# A minibinder against a *Helicobacter suis* restriction endonuclease subunit

The target is restriction endonuclease subunit S from *Helicobacter suis*, possibly a single domain of it.

Target sequence: MPDDILSLVKYPLLKESFRVEWVRLGEVILERPKSKIQVNQAKENKEGKYPFYTSGLNVYRYDEALIEGENIYLSTGGNAVVQFYKGKSAYSTDTFVITSNDPLVALTKFIFYVLETQIDYINTHFFKGSGLKHLQKPDFRNLKIPLPPLCIQEKIIRVLDPLSALAGG

Starting binder sequence: MAERLKKLYLKFIRLVFEILRNGAGEFSETPERELRELRREVDSEEFSEEIRELLEEALEFIEDLAEFFREVRRAFRRRGRR

Here is the predicted structure of the unmutated complex.
């Protein structure tokens, strides 16, 4: 009786047959174009319209946007930094920028929240080098993440967004 | 307060993804115990009504999600153990 019964009518999450699947991160992301803008070009631009992301925590300003939409900005040198922004933005040559390759499969902000839980793991396992450590993109793309249906991703984002805002960001 | 809310946020986000890992068939630690502890922590602290409502909504969602995957896991165990 209970083996194959999905007594799922009681829970809003259960309207359809669904599973949480393990997927490789690289299967759900695409890389934004490599920037030619150096950090020094942005440091003196206090009045630029758009945020300018770098391989660090500092966010500068710039007058020209390179991309628009929901994007995740990752450091490529030093320690792991993962940031999220929705809108027009620019970024440095040293910033690795990704977004969902199909928003009908995976939401960019859901991916961001997954990566946020994995910062220490990313830093320990994917940043390597004897001097300044560098992000190993092939290893990073092989990170396995749990991927629920889109409606669950949306609910998770809705729950986490206000909490993230209360936590300062 | 701000530091406390940051610590709670980190517990919430970690717990959500631990529960999702159980839903993907990977057994991890016992997220039910961590969820009970988080519920007690939220219940024991003073928050404004607005903040408490947000925390309660999040807890209720996480509790429903955990119960759903608990039932899915039980179903897999029964099929897999024969």
């Amino acid at each position: 009786m209970p083996d194959d019964i999905l007594s799922l009518v009681k829970y809003p999450l259960l309207k359809e047959s669904f599973r949480v699947e393990w997927v490789r991160l690289g299967e759900v992301i695409l890389e934004r174009p490599k920037s030619k803008i150096q950090v020094n070009q942005a440091k003196e631009n206090k009045e630029g319209k758009y945020p300018f992301y770098t391989s660090g925590l500092n966010v500068y300003r710039y007058d020209e946007a390179l991309i628009e939409g929901e994007n995740i900005y990752l450091s490529t040198g030093g320690n792991a930094v993962v940031q999220f922004y929705k809108g027009k933005s620019a970024y440095s040559t040293d910033t690795f920028v990704i977004t969902s390759n199909d928003p009908l499969v995976a939401l960019t902000k859901f991916i961001f929240y997954v990566l946020e839980t994995q910062i220490d793991y990313i830093n320990t396992h994917f940043f390597k080098g004897s001097g300044l450590k560098h992000l190993q993109k092939p290893d990073f793309r092989n990170l396995k993440i749990p991927l629920p249906p889109l409606c669950i991703q949306e609910k998770i984002i809705r729950v986490l967004d206000p909490l993230s805002a209360l936590a300062g960001g | 307060m701000a530091e406390r809310l940051k610590k709670l946020y980190l517990k919430f986000i970690r717990l959500v993804f631990e529960i999702l890992r159980n839903g993907a068939g990977e057994f991890s630690e016992t997220p039910e115990r961590e969820l009970r502890e988080l519920r007690r922590e939220v219940d024991s602290e003073e928050f404004s009504e607005e903040i408490r409502e947000l925390l309660e909504e999040a807890l209720e969602f996480i509790e429903d999600l955990a119960e759903f995957f608990r039932e899915v896991r039980r179903a897999f165990r029964r099929r897999g153990r024969r």

All structures and binding outcomes here come from computational prediction, not measurement.

## Helices 1 and 3 of the binder

Under Leu20→Phe + Arg21→Glu, both in binder helix 1, predicted binding is much worse than for the starting design. Leu20 lies against target Phe110, Pro146, Pro148 and Ile156, whereas Phe20 trades the first two for target Val20 and Ile152. Glu21 still meets target Trp22, but binder Glu26 loses it. The ring may fit this hydrophobic patch poorly, though the charge reversal could also matter.

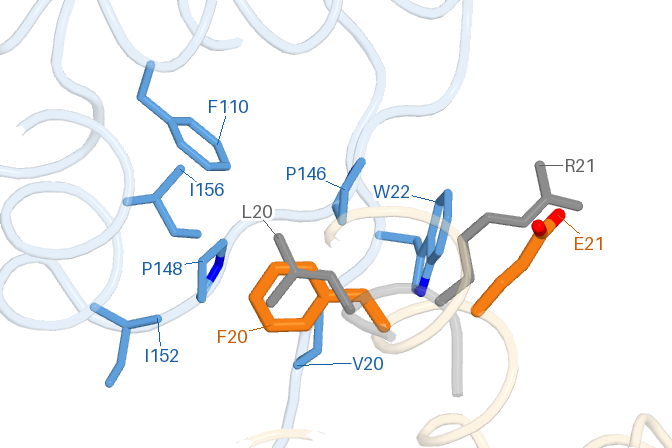
Leu20→Phe + Arg21→Glu near target Trp22, Phe110, Pro146 and Ile156, with old side chains gray, new ones orange and target residues blue. The close-ups each come from a single predicted structure, whose polar contacts are dashed; the text goes by what most predictions agree on, which may be fewer bonds.

In this model, Leu55→Trp + Asp64→Ser in helix 3 appears to leave the binder better at binding the target. Leu55 only grazes target Leu163, while the larger tryptophan rests against it, plausibly burying more nonpolar surface. Ser64 brushes target Val9, where aspartate had no stable contact, and binder Phe12 gains target Val159 and Leu160. Neither mutation is tested alone, and the pair carries forward as the best design so far.

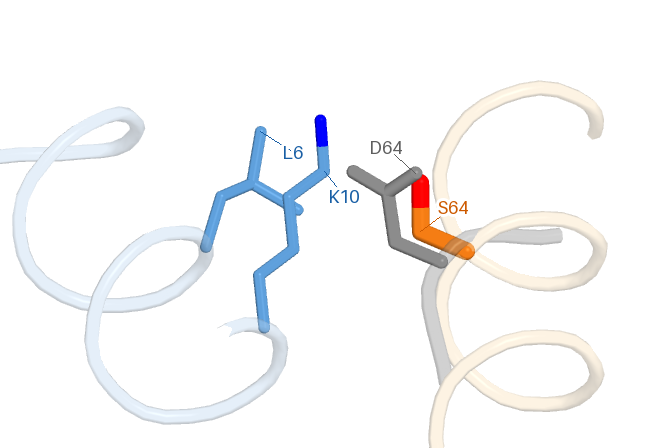
Asp64→Ser with target Leu6 and Lys10.

Predicted engagement of the target by the Ala24→Ile + Leu65→Tyr variant wanes sharply. Ala24, in helix 1, touches target Val20 and Trp22, but isoleucine keeps only Val20. In helix 3, Tyr65 reaches target Leu14, while binder Phe69 loses target Val20. The new contact apparently fails to offset these losses.

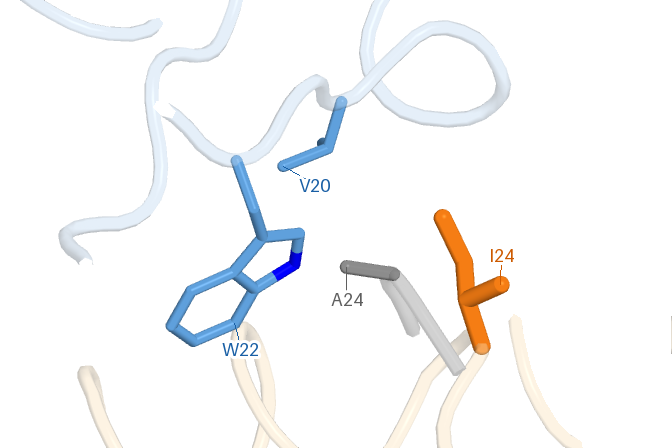
Ala24→Ile with target Val20 and Trp22.

Put simply, Tyr9→Asn + Phe17→His is predicted to make this binder stick to the target far less tightly. In helix 1, Tyr9 hydrogen-bonds to target Glu116 and covers Leu163, Ser164 and Ala167, while binder Phe17 sits against target Phe110, Tyr113, Val114 and Thr117. The variant cannot be placed reliably, so its contacts are unknown. Smaller, more polar side chains probably strip away important hydrophobic surface.

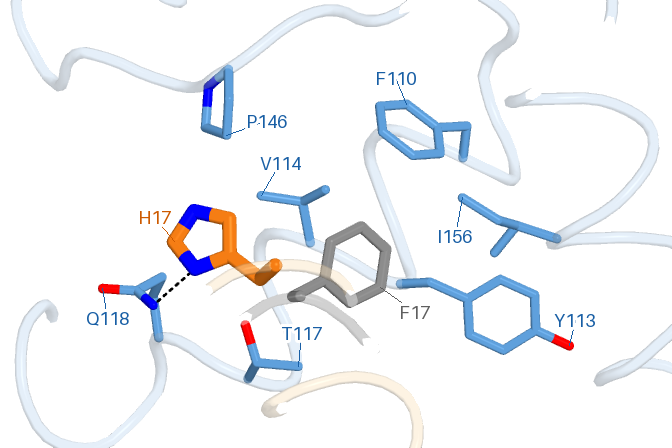
Phe17→His with target Phe110, Tyr113, Val114 and Thr117.

## Around target Val20 and Trp22

Under Ala24→Tyr + Phe69→Tyr, predicted binding is essentially unaffected. Tyr24 keeps target Val20 and Trp22, and Tyr69 in helix 3 adds a hydrogen bond to the backbone of target Phe18. The binder shifts, and its Leu20 leaves target Phe110 and Pro146, so gains and losses may cancel. Neither mutation is kept.

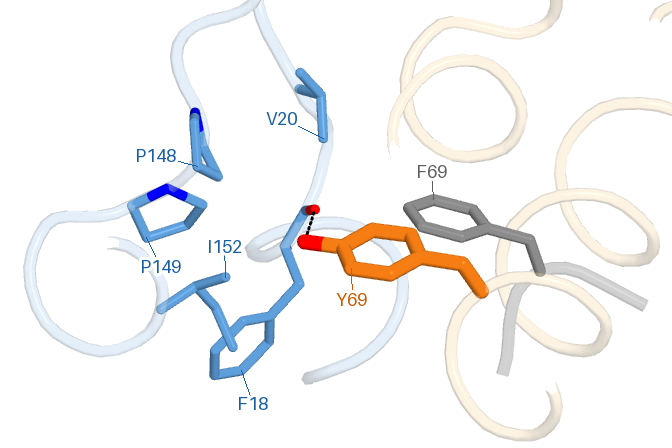
Phe69→Tyr with target Phe18, Val20 and Ile152.

In this model, Ala24→Phe + Leu54→Tyr appears to leave the binder much worse at binding the target. Phe24 abandons target Val20 and Trp22 for Leu13. Tyr54 in helix 3 keeps target Pro162 and adds Leu166, but the binder shifts and its Leu20 loses target Phe110. Size at position 24 is an incomplete explanation, since tyrosine is tolerated in the preceding variant.

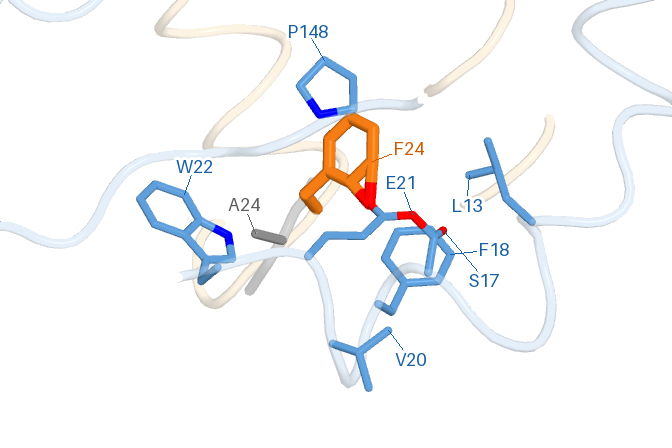
Ala24→Phe with target Leu13, Val20 and Trp22.

Modelled engagement of the target by the Arg21→Asn + Ala24→Phe variant falls steeply. The shorter Asn21 keeps target Trp22 but loses Pro146. Phe24 finds no lasting partner, and binder Leu20 again loses target Phe110. Both Phe24 variants give up the contacts alanine makes, which casts suspicion on that mutation without isolating it.

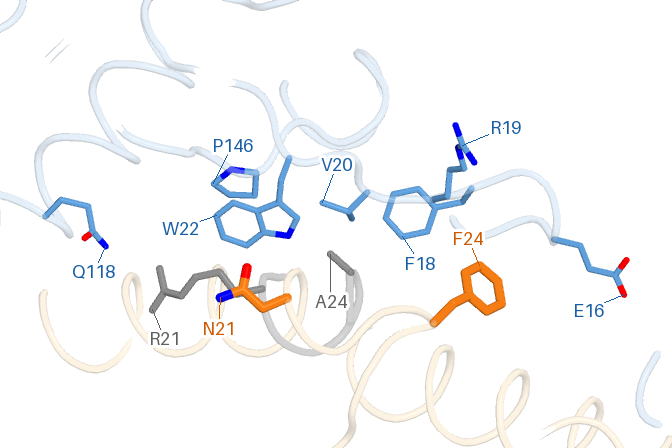
Arg21→Asn + Ala24→Phe with target Val20, Trp22 and Pro146.

## The target's helical surfaces

Put simply, Ala58→Gly + Phe61→Met should, by prediction, make this binder stick about as well as the best design so far. In helix 3, Gly58 skims target Val159 much as alanine does, and Met61 keeps phenylalanine's partners, target Lys155, Ile156 and Val159. A flexible hydrophobic chain seems able to replace the ring here. The pair is not adopted.

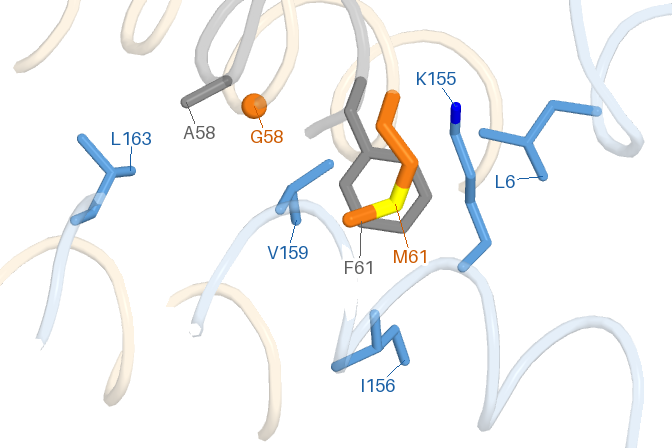
Ala58→Gly + Phe61→Met with target Lys155, Ile156, Val159 and Leu163.

Under Phe17→Val + Arg21→Ile, predicted binding is far worse. Val17 retains target Val114 and Thr117 but loses Phe110 and Tyr113, and the binder shifts. Ile21 keeps arginine's contacts with target Trp22 and Pro146. Valine may be too small for the site, although two β-branched residues could also destabilize helix 1.

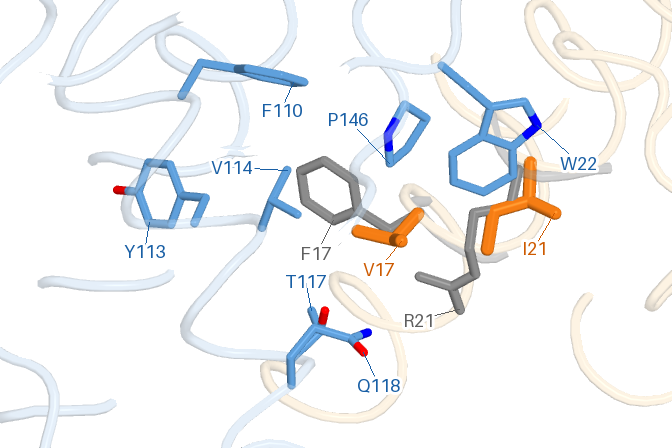
Phe17→Val + Arg21→Ile with target Trp22, Phe110, Tyr113 and Val114.

In this model, Phe17→Tyr + Val72→Glu appears to improve binding. Tyr17 also gives up target Phe110 and Tyr113, but it holds Val114 and Thr117 and reaches Gln118 and Pro146. A large ring with a polar tip may suit this partly polar site. Position 72 in helix 3 stays peripheral, moving from a faint contact with target Leu14 to faint ones with Ser17 and Phe18. The two effects cannot be separated, and this variant becomes the best design so far.

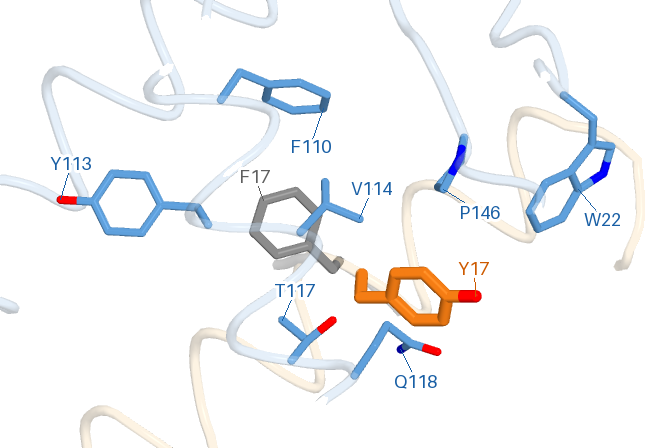
Phe17→Tyr with target Val114, Thr117, Gln118 and Pro146.

Computed engagement of the target by the Ile13→Tyr + Glu72→Leu variant weakens greatly. In helix 1, Tyr13 keeps isoleucine's contacts with target Tyr113, Glu116, Thr117 and Leu160, and adds hydrogen bonds to Glu116 and the backbone of Tyr113 and Thr117. Binder Tyr9, however, loses both its hydrogen bond and its packing with target Glu116, suggesting that the tyrosines compete. Leu72 only brushes target Phe18.

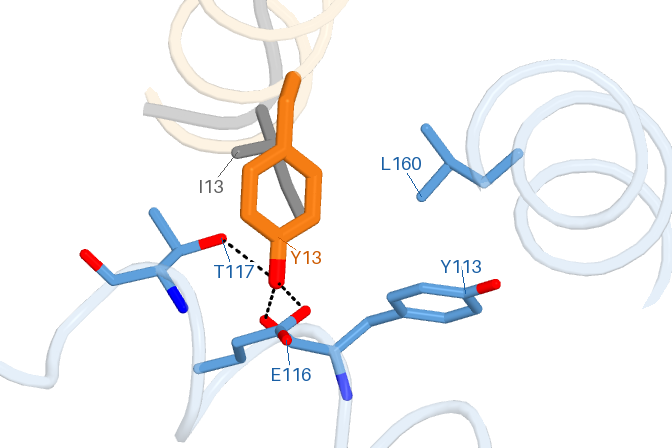
Ile13→Tyr with target Tyr113, Glu116, Thr117 and Leu160.

Put simply, Arg14→Tyr + Ala58→Tyr is expected to loosen the binder's hold considerably. Position 14 in helix 1 loses its marginal contact with target Thr117. Tyr58 spreads from target Val159 onto Pro162 and Leu163, while binder Leu54 loses target Pro162. The ring may crowd a site where alanine and glycine fit.

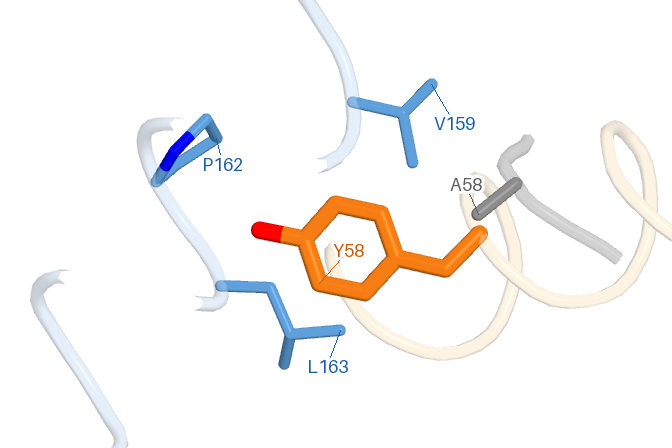
Ala58→Tyr with target Val159, Pro162 and Leu163.

## The interface margins and their neighbors

Under Ala24→Ser + Glu72→His, predicted binding is worse. Ser24 keeps target Val20 but loses Trp22, perhaps because a hydroxyl suits this nonpolar spot less than a methyl group. His72 grazes target Phe18 and no longer reaches Ser17, so either mutation could contribute.

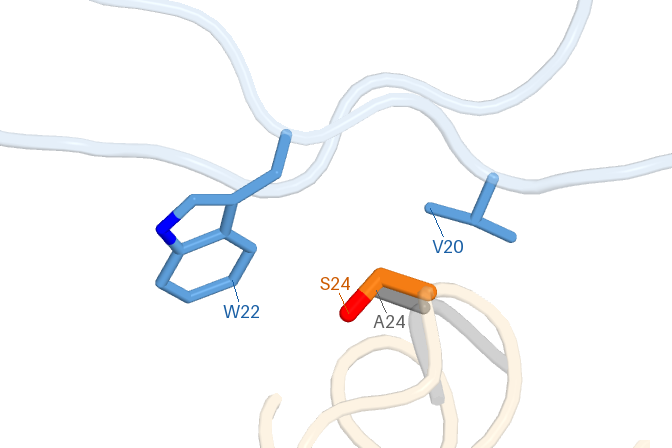
Ala24→Ser with target Val20 and Trp22.

In this model, Leu5→Met + Ala58→Gln appears to leave the binder far worse at binding the target. Met5 in helix 1 firms up leucine's weak contacts with target Leu166 and Ala167, while binder Ile51 loses target Leu166. Gln58 extends from target Val159 to Leu163, placing a polar amide against nonpolar side chains. As with tyrosine, extra length at position 58 may be costly.

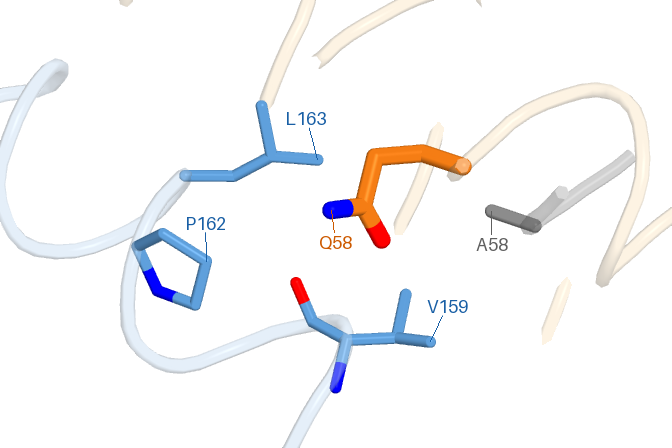
Ala58→Gln with target Val159, Pro162 and Leu163.

Predicted engagement of the target by the Lys6→Pro + Arg14→Asp variant persists about unchanged. In helix 1, Pro6 settles against target Ala167, which lysine only skims, and Asp14 stays as marginal to target Thr117 as arginine. Tolerance of a proline and a charge reversal suggests that these positions contribute little. Neither mutation is kept.

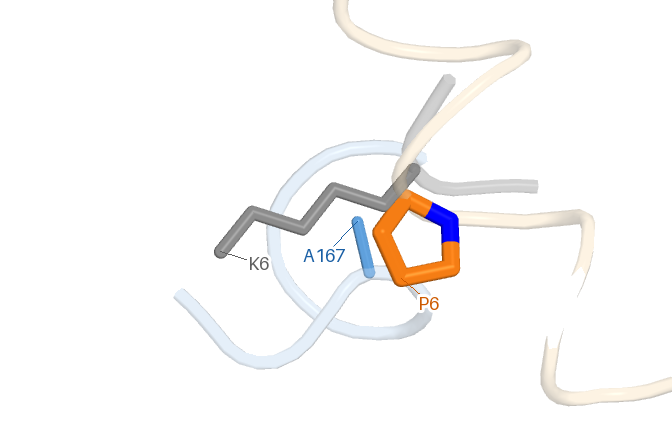
Lys6→Pro with target Ala167.

Put simply, Gly23→Leu + Glu72→Pro is predicted to make this binder stick less tightly. Leu23 in helix 1 lies against target Phe18 and Val20, where glycine only grazes Val20. Pro72 has no persistent contact, and binder Phe69 loses both of those target residues. Leucine may displace Phe69, or proline may distort helix 3.

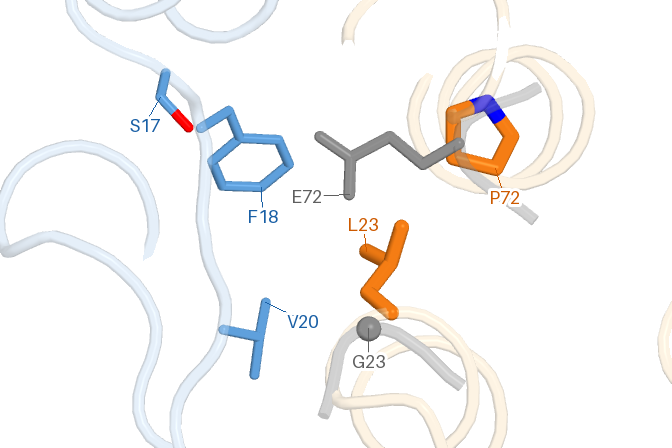
Gly23→Leu + Glu72→Pro with target Ser17, Phe18 and Val20.

## What this target favors

The best design overall carries Phe17→Tyr + Leu55→Trp + Asp64→Ser + Val72→Glu. It is predicted to bind better than the starting design, and its interface is modelled with confidence.

Final binder sequence: MAERLKKLYLKFIRLVYEILRNGAGEFSETPERELRELRREVDSEEFSEEIRELWEEALEFIESLAEFFREERRAFRRRGRR

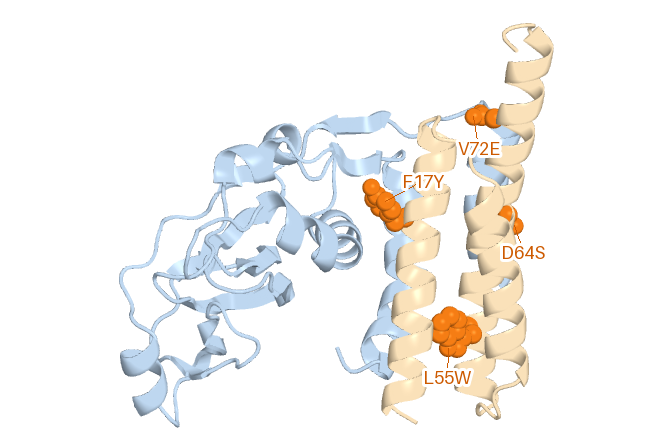
The final complex, with the target pale blue, the binder pale orange and side chains that differ from the start as orange spheres.

The predictions favor a largely hydrophobic face built from binder helices 1 and 3, although paired mutations leave each individual preference an inference. In helix 1, they favor Tyr9 hydrogen-bonded to target Glu116, compact Ile13 beside it, and a large aromatic at position 17, with tyrosine reaching target Gln118. Binder Phe12 and Val16 cover target Leu160, Leu163 and Ile156, and binder Leu20 fits among target Phe110, Pro146 and Pro148. Binder Arg21 and Ala24 meet target Trp22. Every variant replacing Arg21 fares much worse, and the only replacement tolerated at position 24, tyrosine, keeps the Trp22 contact.

In helix 3, the predictions favor Trp55 against target Leu163, a small residue at position 58, phenylalanine or methionine at 61, and aromatics at 68 and 69 beside target Phe18. Binder Ser64 and Glu72 accompany predicted gains, but their sparse contacts do not explain why.

The changes to avoid, by these predictions, are shrinking the aromatics at binder positions 9 and 17, enlarging positions 13, 20 or 58, and adding contacts at the expense of established ones.